# Side-chain replacements in a minibinder against gamma-glutamylcyclotransferase

The target is gamma-glutamylcyclotransferase from Phreatobacter.

Target sequence: MICFAYGTNMSRADMARRAPGARAVGIGRLAGHRLVVTRAGYLSVRRAPGGMVHGVLWRLTPRDLVRLDAYEGVGPGGYRRAVRPVLTAGGARAAIVYHGGRTVAGARLLRHPFEEAVLASAISWHLPVAALTGLRRLARNGFRG

Starting binder: MEEERVRLVARIVSRLIRVYEDAKDFLKEVAKRRGLSPERVEAIEEVIDEIFEEPFEELDKLT

Here is the predicted structure of the unmutated complex.
């Protein structure tokens, strides 16, 4: 099964620890969504017409899904899963998207080491400049509801 | 057509994940009631994981 990562799960090192059987597929885009910042300062996504979120696609084993669910804290008050179309150079893919947490206006992305890890991963995968600009904006200005 | 097909595949994947989770949850219930050892639970989980690996891989190819 395919998972779409837009935060620290884009990190090859972090993903190797969290989901050892995961294999990189490539980069992708989640249309109709935008990045948001949770109250705790982590990233999530929310539906937003005309929005776009850039990230990385991973192929997971069934056991890796269980491991990621535990890492993401899937359940009440934690993150949730949805399966959504994600656009790639080779066409659209059905991918798992983790989302959740409460969002608040003015929430700021946690700085070290979270922001650095996300930006480093985005650069390492050669995500478009628009993706880097969006991440930096969230880190400096916070989420604007 | 491509958009409609991927949305259908996404719905199917979502349902298959639920079936997989139900199998795991049922195993947890049986393990608690019957006092299954951790080693036996792990062996059964491996079988569940193996059974579900191929259907998920095949669905990945449909996009």
């Amino acid at each position: 099964m395919i998972c779409f990562a837009y935060g620290t799960n884009m990190s090859r090192a972090d993903m190797a620890r969290r989901a050892p059987g995961a294999r990189a597929v490539g980069i992708g885009r989640l249309a109709g969504h935008r990045l948001v910042v949770t109250r705790a300062g982590y990233l999530s996504v929310r539906r937003a017409p005309g929005g776009m979120v850039h990230g990385v696609l991973w192929r997971l084993t069934p056991r890796d899904l269980v491991r990621l669910d535990a890492y993401e804290g899937v359940g009440p008050g934690g993150y949730r899963r949805a399966v959504r179309p994600v656009l790639t150079a080779g066409g659209a893919r059905a991918a798992i998207v983790y989302h959740g947490g409460r969002t608040v206006a003015g929430a700021r992305l946690l700085r070290h080491p979270f922001e650095e890890a996300v930006l480093a991963s985005a650069i390492s995968w050669h995500l478009p400049v628009a993706a880097l600009t969006g991440l930096r904006r969230l880190a400096r200005n916070g989420f604007r509801g | 057509m491509e958009e409609e097909r991927v949305r259908l595949v996404a719905r199917i994947v979502s349902r298959l994940i639920r079936v997989y989770e139900d199998a795991k949850d049922f195993l947890k219930e049986v393990a608690k009631r019957r006092g299954l050892s951790p080693e036996r639970v792990e062996a059964i989980e491996e079988v569940i994981d193996e059974i579900f690996e191929e259907p998920f891989e095949e669905l990945d190819k449909l996009t």

All structures and binding effects described here are predicted by computation, not measured.

## The target's helical face and neighbouring strands

Round 1 makes two replacements in the binder, alanine 10 to methionine and tyrosine 20 to tryptophan. Ala10 rests against target Val83, while Tyr20 lies on target Pro62 and Val66 and hydrogen-bonds to the Pro62 backbone. The modelled interface deteriorates, and the starting design remains the baseline. The variant has no reliable placement on the target, perhaps because of added bulk or the missing tyrosine hydroxyl.

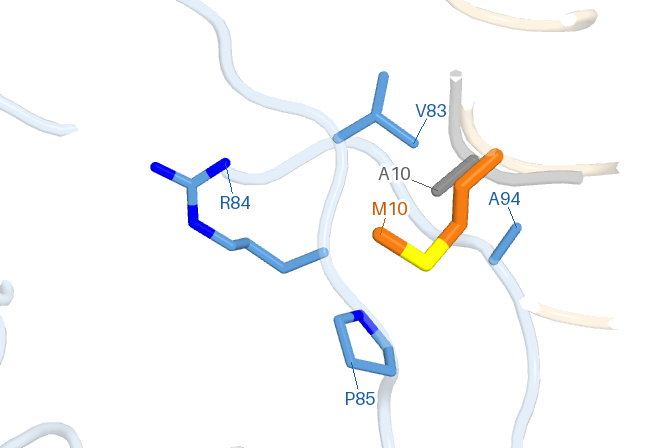
Alanine 10 to methionine near target Val83, Arg84, Pro85 and Ala94, with the old side chain gray, the new one orange and target residues blue. Throughout, dashed lines are the polar contacts of just the one model drawn; a bond that most other predictions lack is treated as absent in the text.

Round 2 changes glutamate 21 to phenylalanine. Glu21 forms a salt bridge with target Arg81 but also sits near the like charge of target Asp69. The modelled interface improves, and Phe21 enters the baseline. The ring contacts target Leu65, Val66, Asp69 and Arg81, and binder Ile17 now reaches Arg81 too. Covering nonpolar surface and removing a repulsion probably outweigh the lost salt bridge.

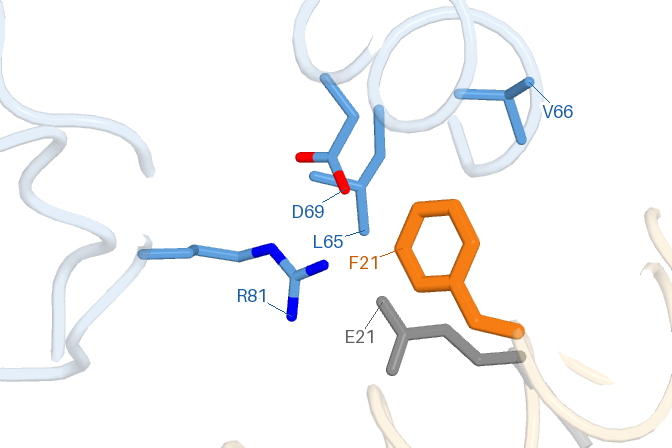
Glutamate 21 to phenylalanine, with target Leu65, Val66, Asp69 and Arg81.

In round 3, lysine 24 to aspartate accompanies aspartate 49 to methionine. Lys24 lies near the positive charge of target Arg63, whereas Asp49 pairs with that arginine and touches target Pro62. The modelled interface deteriorates sharply, and both replacements are dropped. No dependable complex emerges, so there are no contacts to explain the result or apportion it between them.

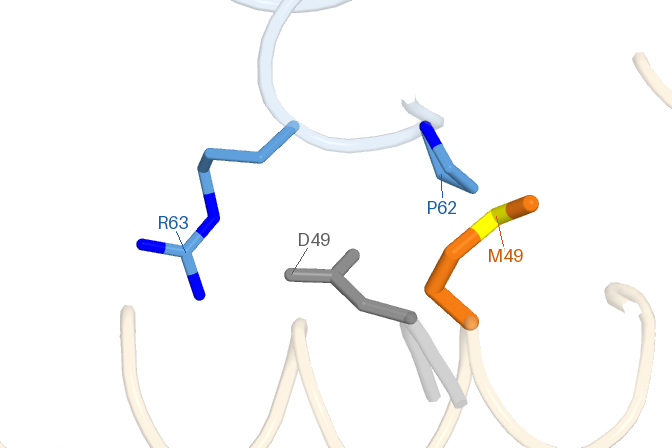
Aspartate 49 to methionine, overlaid on the baseline pose, with target Pro62 and Arg63.

## The target's strands and the binder's termini

Round 4 tests valine 6 to phenylalanine, where the valine nestles among target Pro85, Ala92, Arg93 and Ala94. A large deterioration of the modelled interface follows, and Val6 stays. Phe6 gains target Arg84 but leaves Ala92. Binder Ala10 and Ser14 lose target Val83, and binder Glu2 loses its hydrogen bond to the Ala92 backbone. The ring seems too large, prying helix 1 away from the strands.

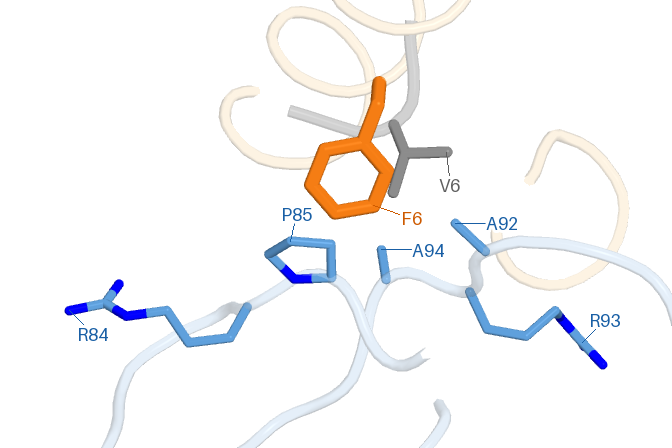
Valine 6 to phenylalanine, with target Arg84, Pro85, Ala92, Arg93 and Ala94.

Round 5 combines valine 6 to aspartate with glutamate 45 to tyrosine. Val6 occupies the same patch around target Pro85, and Glu45 only grazes target Arg63. The modelled interface deteriorates severely, leaving the baseline as it is. The binder's position becomes uncertain. Burying a carboxylate against a largely nonpolar patch is a plausible cause, although Tyr45 may contribute.

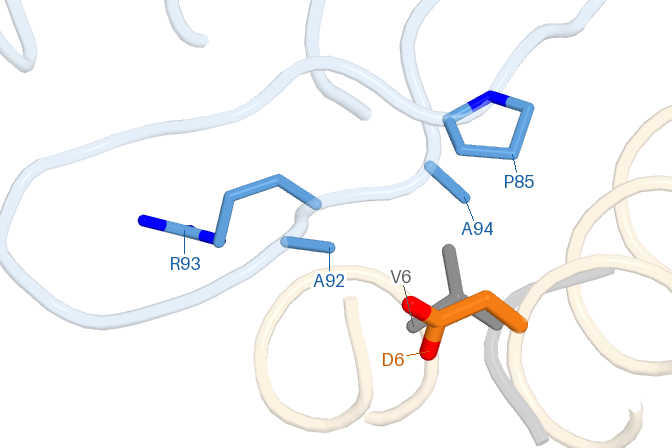
Valine 6 to aspartate, overlaid on the baseline pose, with target Pro85, Ala92, Arg93 and Ala94.

The replacements in round 6 are tyrosine 20 to histidine and threonine 63 to arginine. Tyr20 covers target Pro62 and Val66 and bonds to the Pro62 backbone, while the binder's terminal Thr63 skims target Ala92, Arg93 and Ala94. The modelled interface deteriorates greatly, and neither is kept. No trustworthy arrangement is found. Histidine may be too short to preserve the hydrogen bond, and the new arginine could repel Arg93.

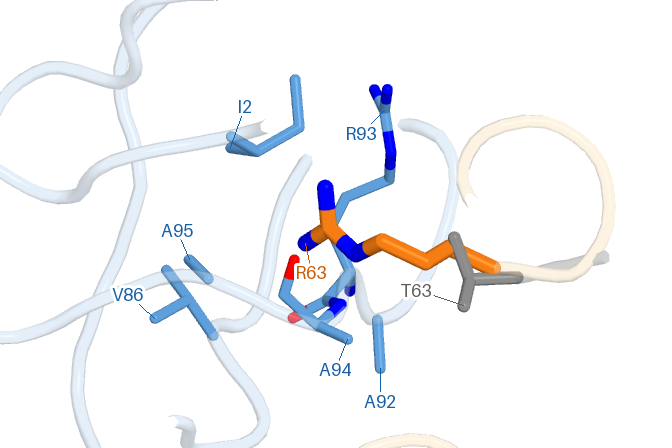
Threonine 63 to arginine, overlaid on the baseline pose, with target Ile2, Val86 and Ala92 through Ala95.

Round 7 introduces serine 14 to alanine and threonine 63 to valine. Ser14 touches target Val83, and Thr63 lightly meets target Ala92 through Ala94. The modelled interface is essentially unchanged, so the baseline stands. Ala14 keeps the Val83 contact and Val63 brushes only Ala92, while binder Glu2 loses its hydrogen bond and binder Asp60 leaves target Ile2. Neither hydroxyl appears essential.

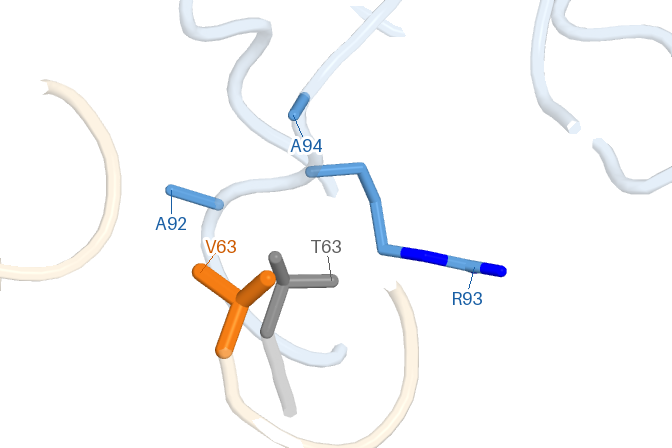
Threonine 63 to valine, with target Ala92, Arg93 and Ala94.

## The central groove and helix 1

Round 8 pairs isoleucine 17 to tyrosine with aspartate 49 to tryptophan. Ile17 sits among target Leu65, Arg81 and Ile96, and Asp49 contacts target Pro62 and Arg63. The modelled interface deteriorates drastically, and the pair is discarded. The prediction offers no credible docking geometry. Either large ring could crowd a site that the smaller residue already fills.

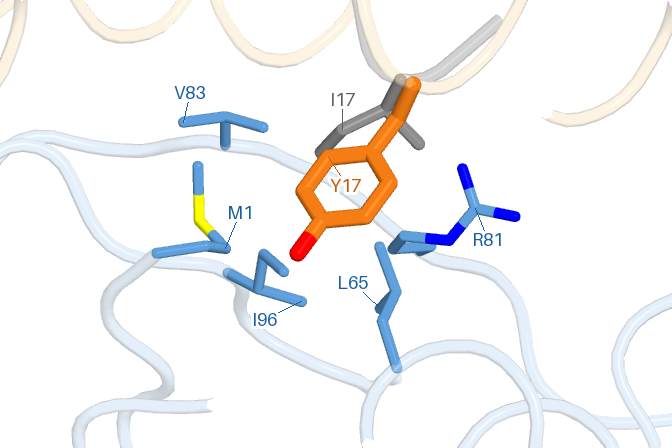
Isoleucine 17 to tyrosine, overlaid on the baseline pose, with target Met1, Leu65, Arg81, Val83 and Ile96.

Round 9 makes the replacements valine 13 to tyrosine and phenylalanine 21 to tyrosine. Val13 touches target Val83, and Phe21 spans target Leu65, Val66, Asp69 and Arg81. The modelled interface deteriorates, so neither carries forward. Tyr13 adds target Met1 and a hydrogen bond to the target's Ile2 backbone, while Tyr21 bonds to Asp69 but leaves Arg81. Binder Ser14 loses Val83, suggesting that the new hydrogen bonds come at the expense of close fit.

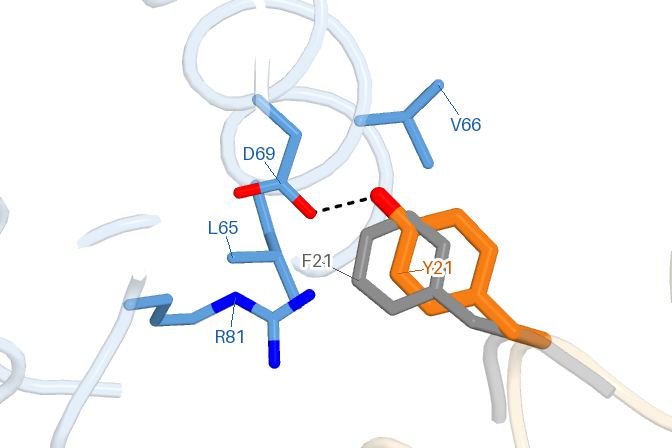
Phenylalanine 21 to tyrosine, with target Leu65, Val66, Asp69 and Arg81.

In round 10, the changes are serine 14 to valine, beside target Val83, and phenylalanine 21 to lysine, over target Leu65, Val66, Asp69 and Arg81. Here the modelled interface deteriorates, and the baseline is retained. Val14 maintains its contact. Lys21 forms a salt bridge with Asp69, but approaches the like charge of Arg81 and gives up the nonpolar contacts. This mirrors Glu21: between opposite charges, either sign probably meets some repulsion.

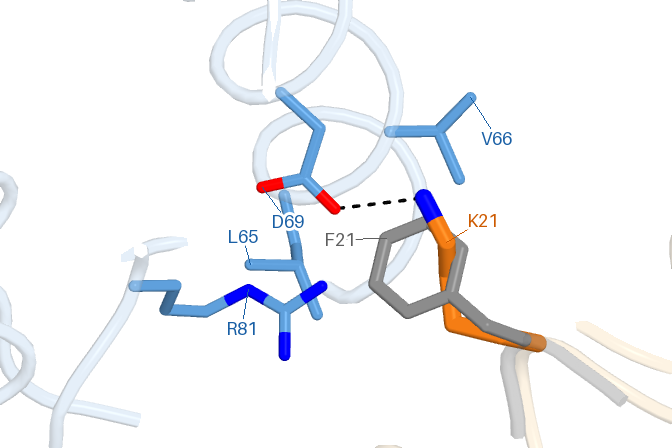
Phenylalanine 21 to lysine, with target Leu65, Val66, Asp69 and Arg81.

Round 11 tests alanine 10 to phenylalanine with glutamate 42 to valine. Ala10 faces target Val83, and Glu42 forms a salt bridge with target Arg63. The result is a steep deterioration of the modelled interface, and both are set aside. The complex cannot be placed reliably. Taken with round 1, this suggests little room at position 10, though neither round changes it alone.

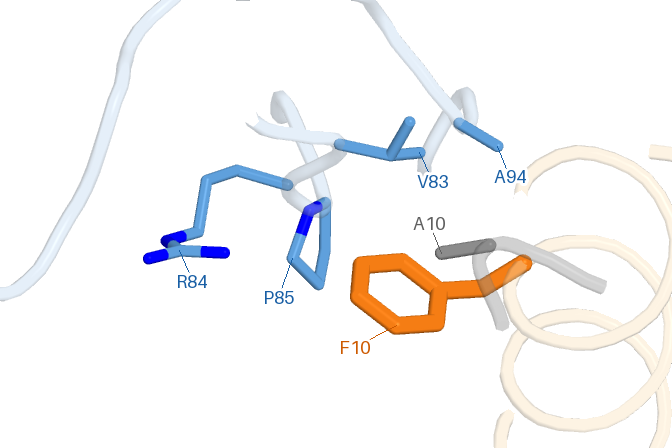
Alanine 10 to phenylalanine, overlaid on the baseline pose, with target Val83, Arg84, Pro85 and Ala94.

Round 12 changes valine 6 to isoleucine at the patch formed by target Pro85, Ala92, Arg93 and Ala94. The modelled interface holds level, and valine remains in the baseline. Ile6 touches the same residues, although binder Glu2 loses its hydrogen bond to Ala92. The site apparently accepts one extra carbon without benefiting from it.

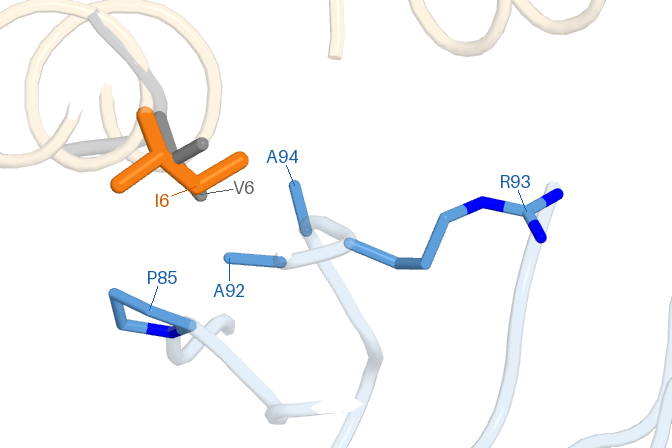
Valine 6 to isoleucine, with target Pro85, Ala92, Arg93 and Ala94.

Round 13 brings glutamate 3 to tyrosine and valine 13 to methionine. Glu3 has no persistent target contact, and Val13 meets target Val83. The modelled interface improves, and both join the baseline. Tyr3 lies against target Pro85 and Leu87, Met13 retains Val83, and binder Ala10 gains target Arg84. Wider nonpolar coverage may outweigh the loss of binder Asp60's salt bridge with target Arg93, but the two replacements cannot be credited separately.

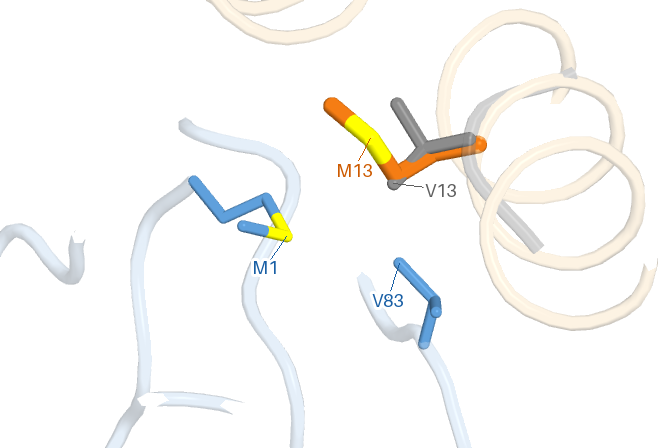
Valine 13 to methionine, with target Met1 and Val83.

## The charged rim and adjoining patches

Round 14 combines valine 9 to isoleucine with lysine 24 to glutamate. Val9 grazes target Ala94, and Lys24 lies near the like charge of target Arg63. Little changes in the modelled interface, and neither is adopted. Ile9 remains marginal, while Glu24 touches target Val66 and pairs with Arg63. Binder Glu45 also gains a salt bridge to Arg63 as binder Glu42 loses one, so the acids may largely be competing for one partner.

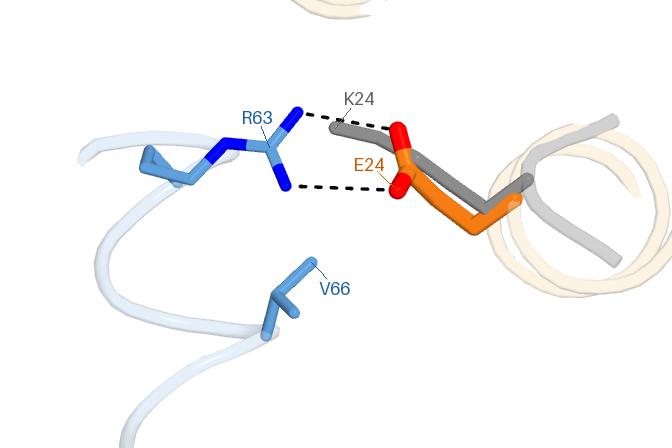
Lysine 24 to glutamate, with target Arg63 and Val66.

Round 15 changes arginine 18 to aspartate, at a position with no steady target contact. The modelled interface stays about the same, and Arg18 is retained. Asp18 forms a salt bridge with target Arg81, while binder Thr63 loses contact with target Arg93. An ion pair at the rim probably gains little over its partners' interactions with water.

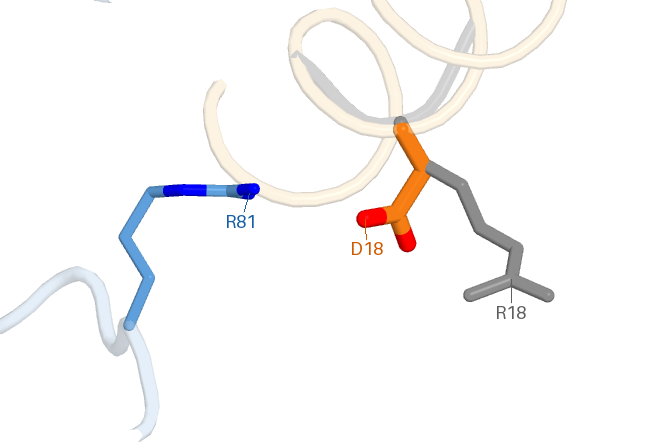
Arginine 18 to aspartate, with target Arg81.

In round 16, the replacement is glutamate 45 to arginine, where the glutamate lightly touches target Arg63. The modelled interface deteriorates, and the baseline keeps Glu45. Arg45 places a positive charge near Arg63, and binder Glu53 loses target Pro62. Repulsion is the likely reason, showing how a slight contact can still be sensitive to charge.

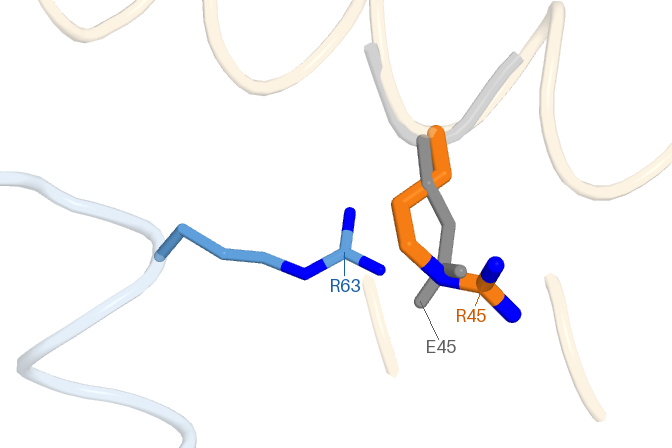
Glutamate 45 to arginine, with target Arg63.

Round 17 joins valine 6 to alanine with lysine 24 to leucine. Val6 contacts target Pro85 and Ala92 through Ala94, and Lys24 still lies near target Arg63. With this pair the modelled interface improves, giving a new baseline. Ala6 keeps its contacts except Ala94, which binder Val9 takes up, and Leu24 brushes Arg63 and target Val66. Closer seating of helix 1 or relief of repulsion could be responsible, although removing the lysine in round 14 brought no clear gain.

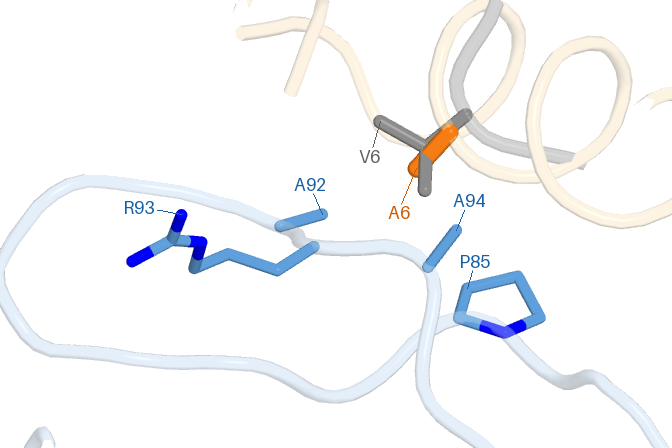
Valine 6 to alanine, with target Pro85, Ala92, Arg93 and Ala94.

Round 18 tests phenylalanine 21 to tyrosine with aspartate 49 to methionine. Phe21 covers target Leu65, Val66, Asp69 and Arg81, while Asp49 touches target Pro62 and pairs with target Arg63. The modelled interface shows no clear change, and the baseline stands. Tyr21 hydrogen-bonds to Asp69 but leaves Arg81, and Met49 trades the salt bridge for added contact with Val66. Both are tolerated here, which hints that their partners or the earlier baseline contributed to the setbacks in rounds 3 and 9.

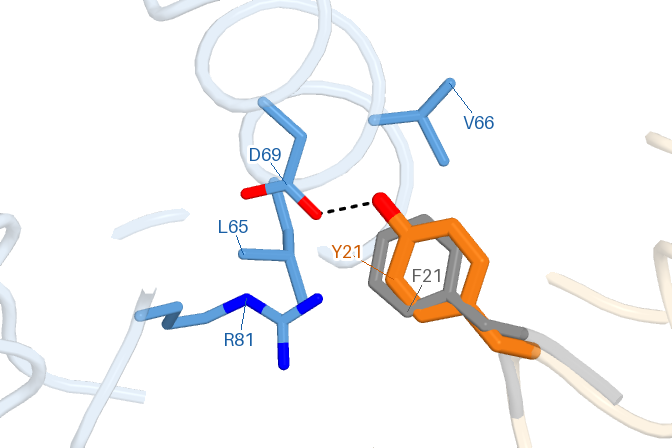
Phenylalanine 21 to tyrosine, with target Leu65, Val66, Asp69 and Arg81.

## The complete interface

The best design is the baseline from round 17, carrying Tyr3, Ala6, Met13, Phe21 and Leu24. Its modelled interface is greatly improved over the start and is predicted with confidence.

Final binder: MEYERARLVARIMSRLIRVYFDALDFLKEVAKRRGLSPERVEAIEEVIDEIFEEPFEELDKLT

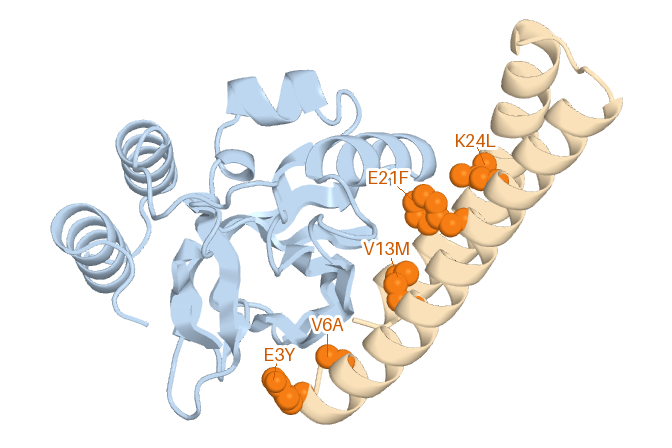
The final complex, with the target pale blue, the binder pale orange and side chains that differ from the start as orange spheres.

The predictions favor a mostly nonpolar helix 1 that lies close to the target's strands. Binder positions 6 and 10 suit small residues, facing target Pro85 and Val83 respectively. Larger side chains fit at Tyr3, over target Pro85 and Leu87, and at Met13, against target Met1 and Val83. Binder Ile17 fills the groove by target Leu65 and Ile96. The clearest single gain is Phe21, an uncharged ring over target Leu65 and Val66, between Asp69 and Arg81.

Around target Pro62 and Arg63, the predictions favor keeping binder Tyr20 with its backbone hydrogen bond, a neutral residue at 24, and acids at 45 and 49, though 49 can tolerate methionine. Binder Phe56 and Asp60 complete the interface at target Met1.

The predictions argue against an aromatic ring at binder position 6 and a positive charge at 45. Less directly, they disfavor bulk at 10 and 17 and charge at 6 and 21. Extra salt bridges at the rim bring little predicted benefit.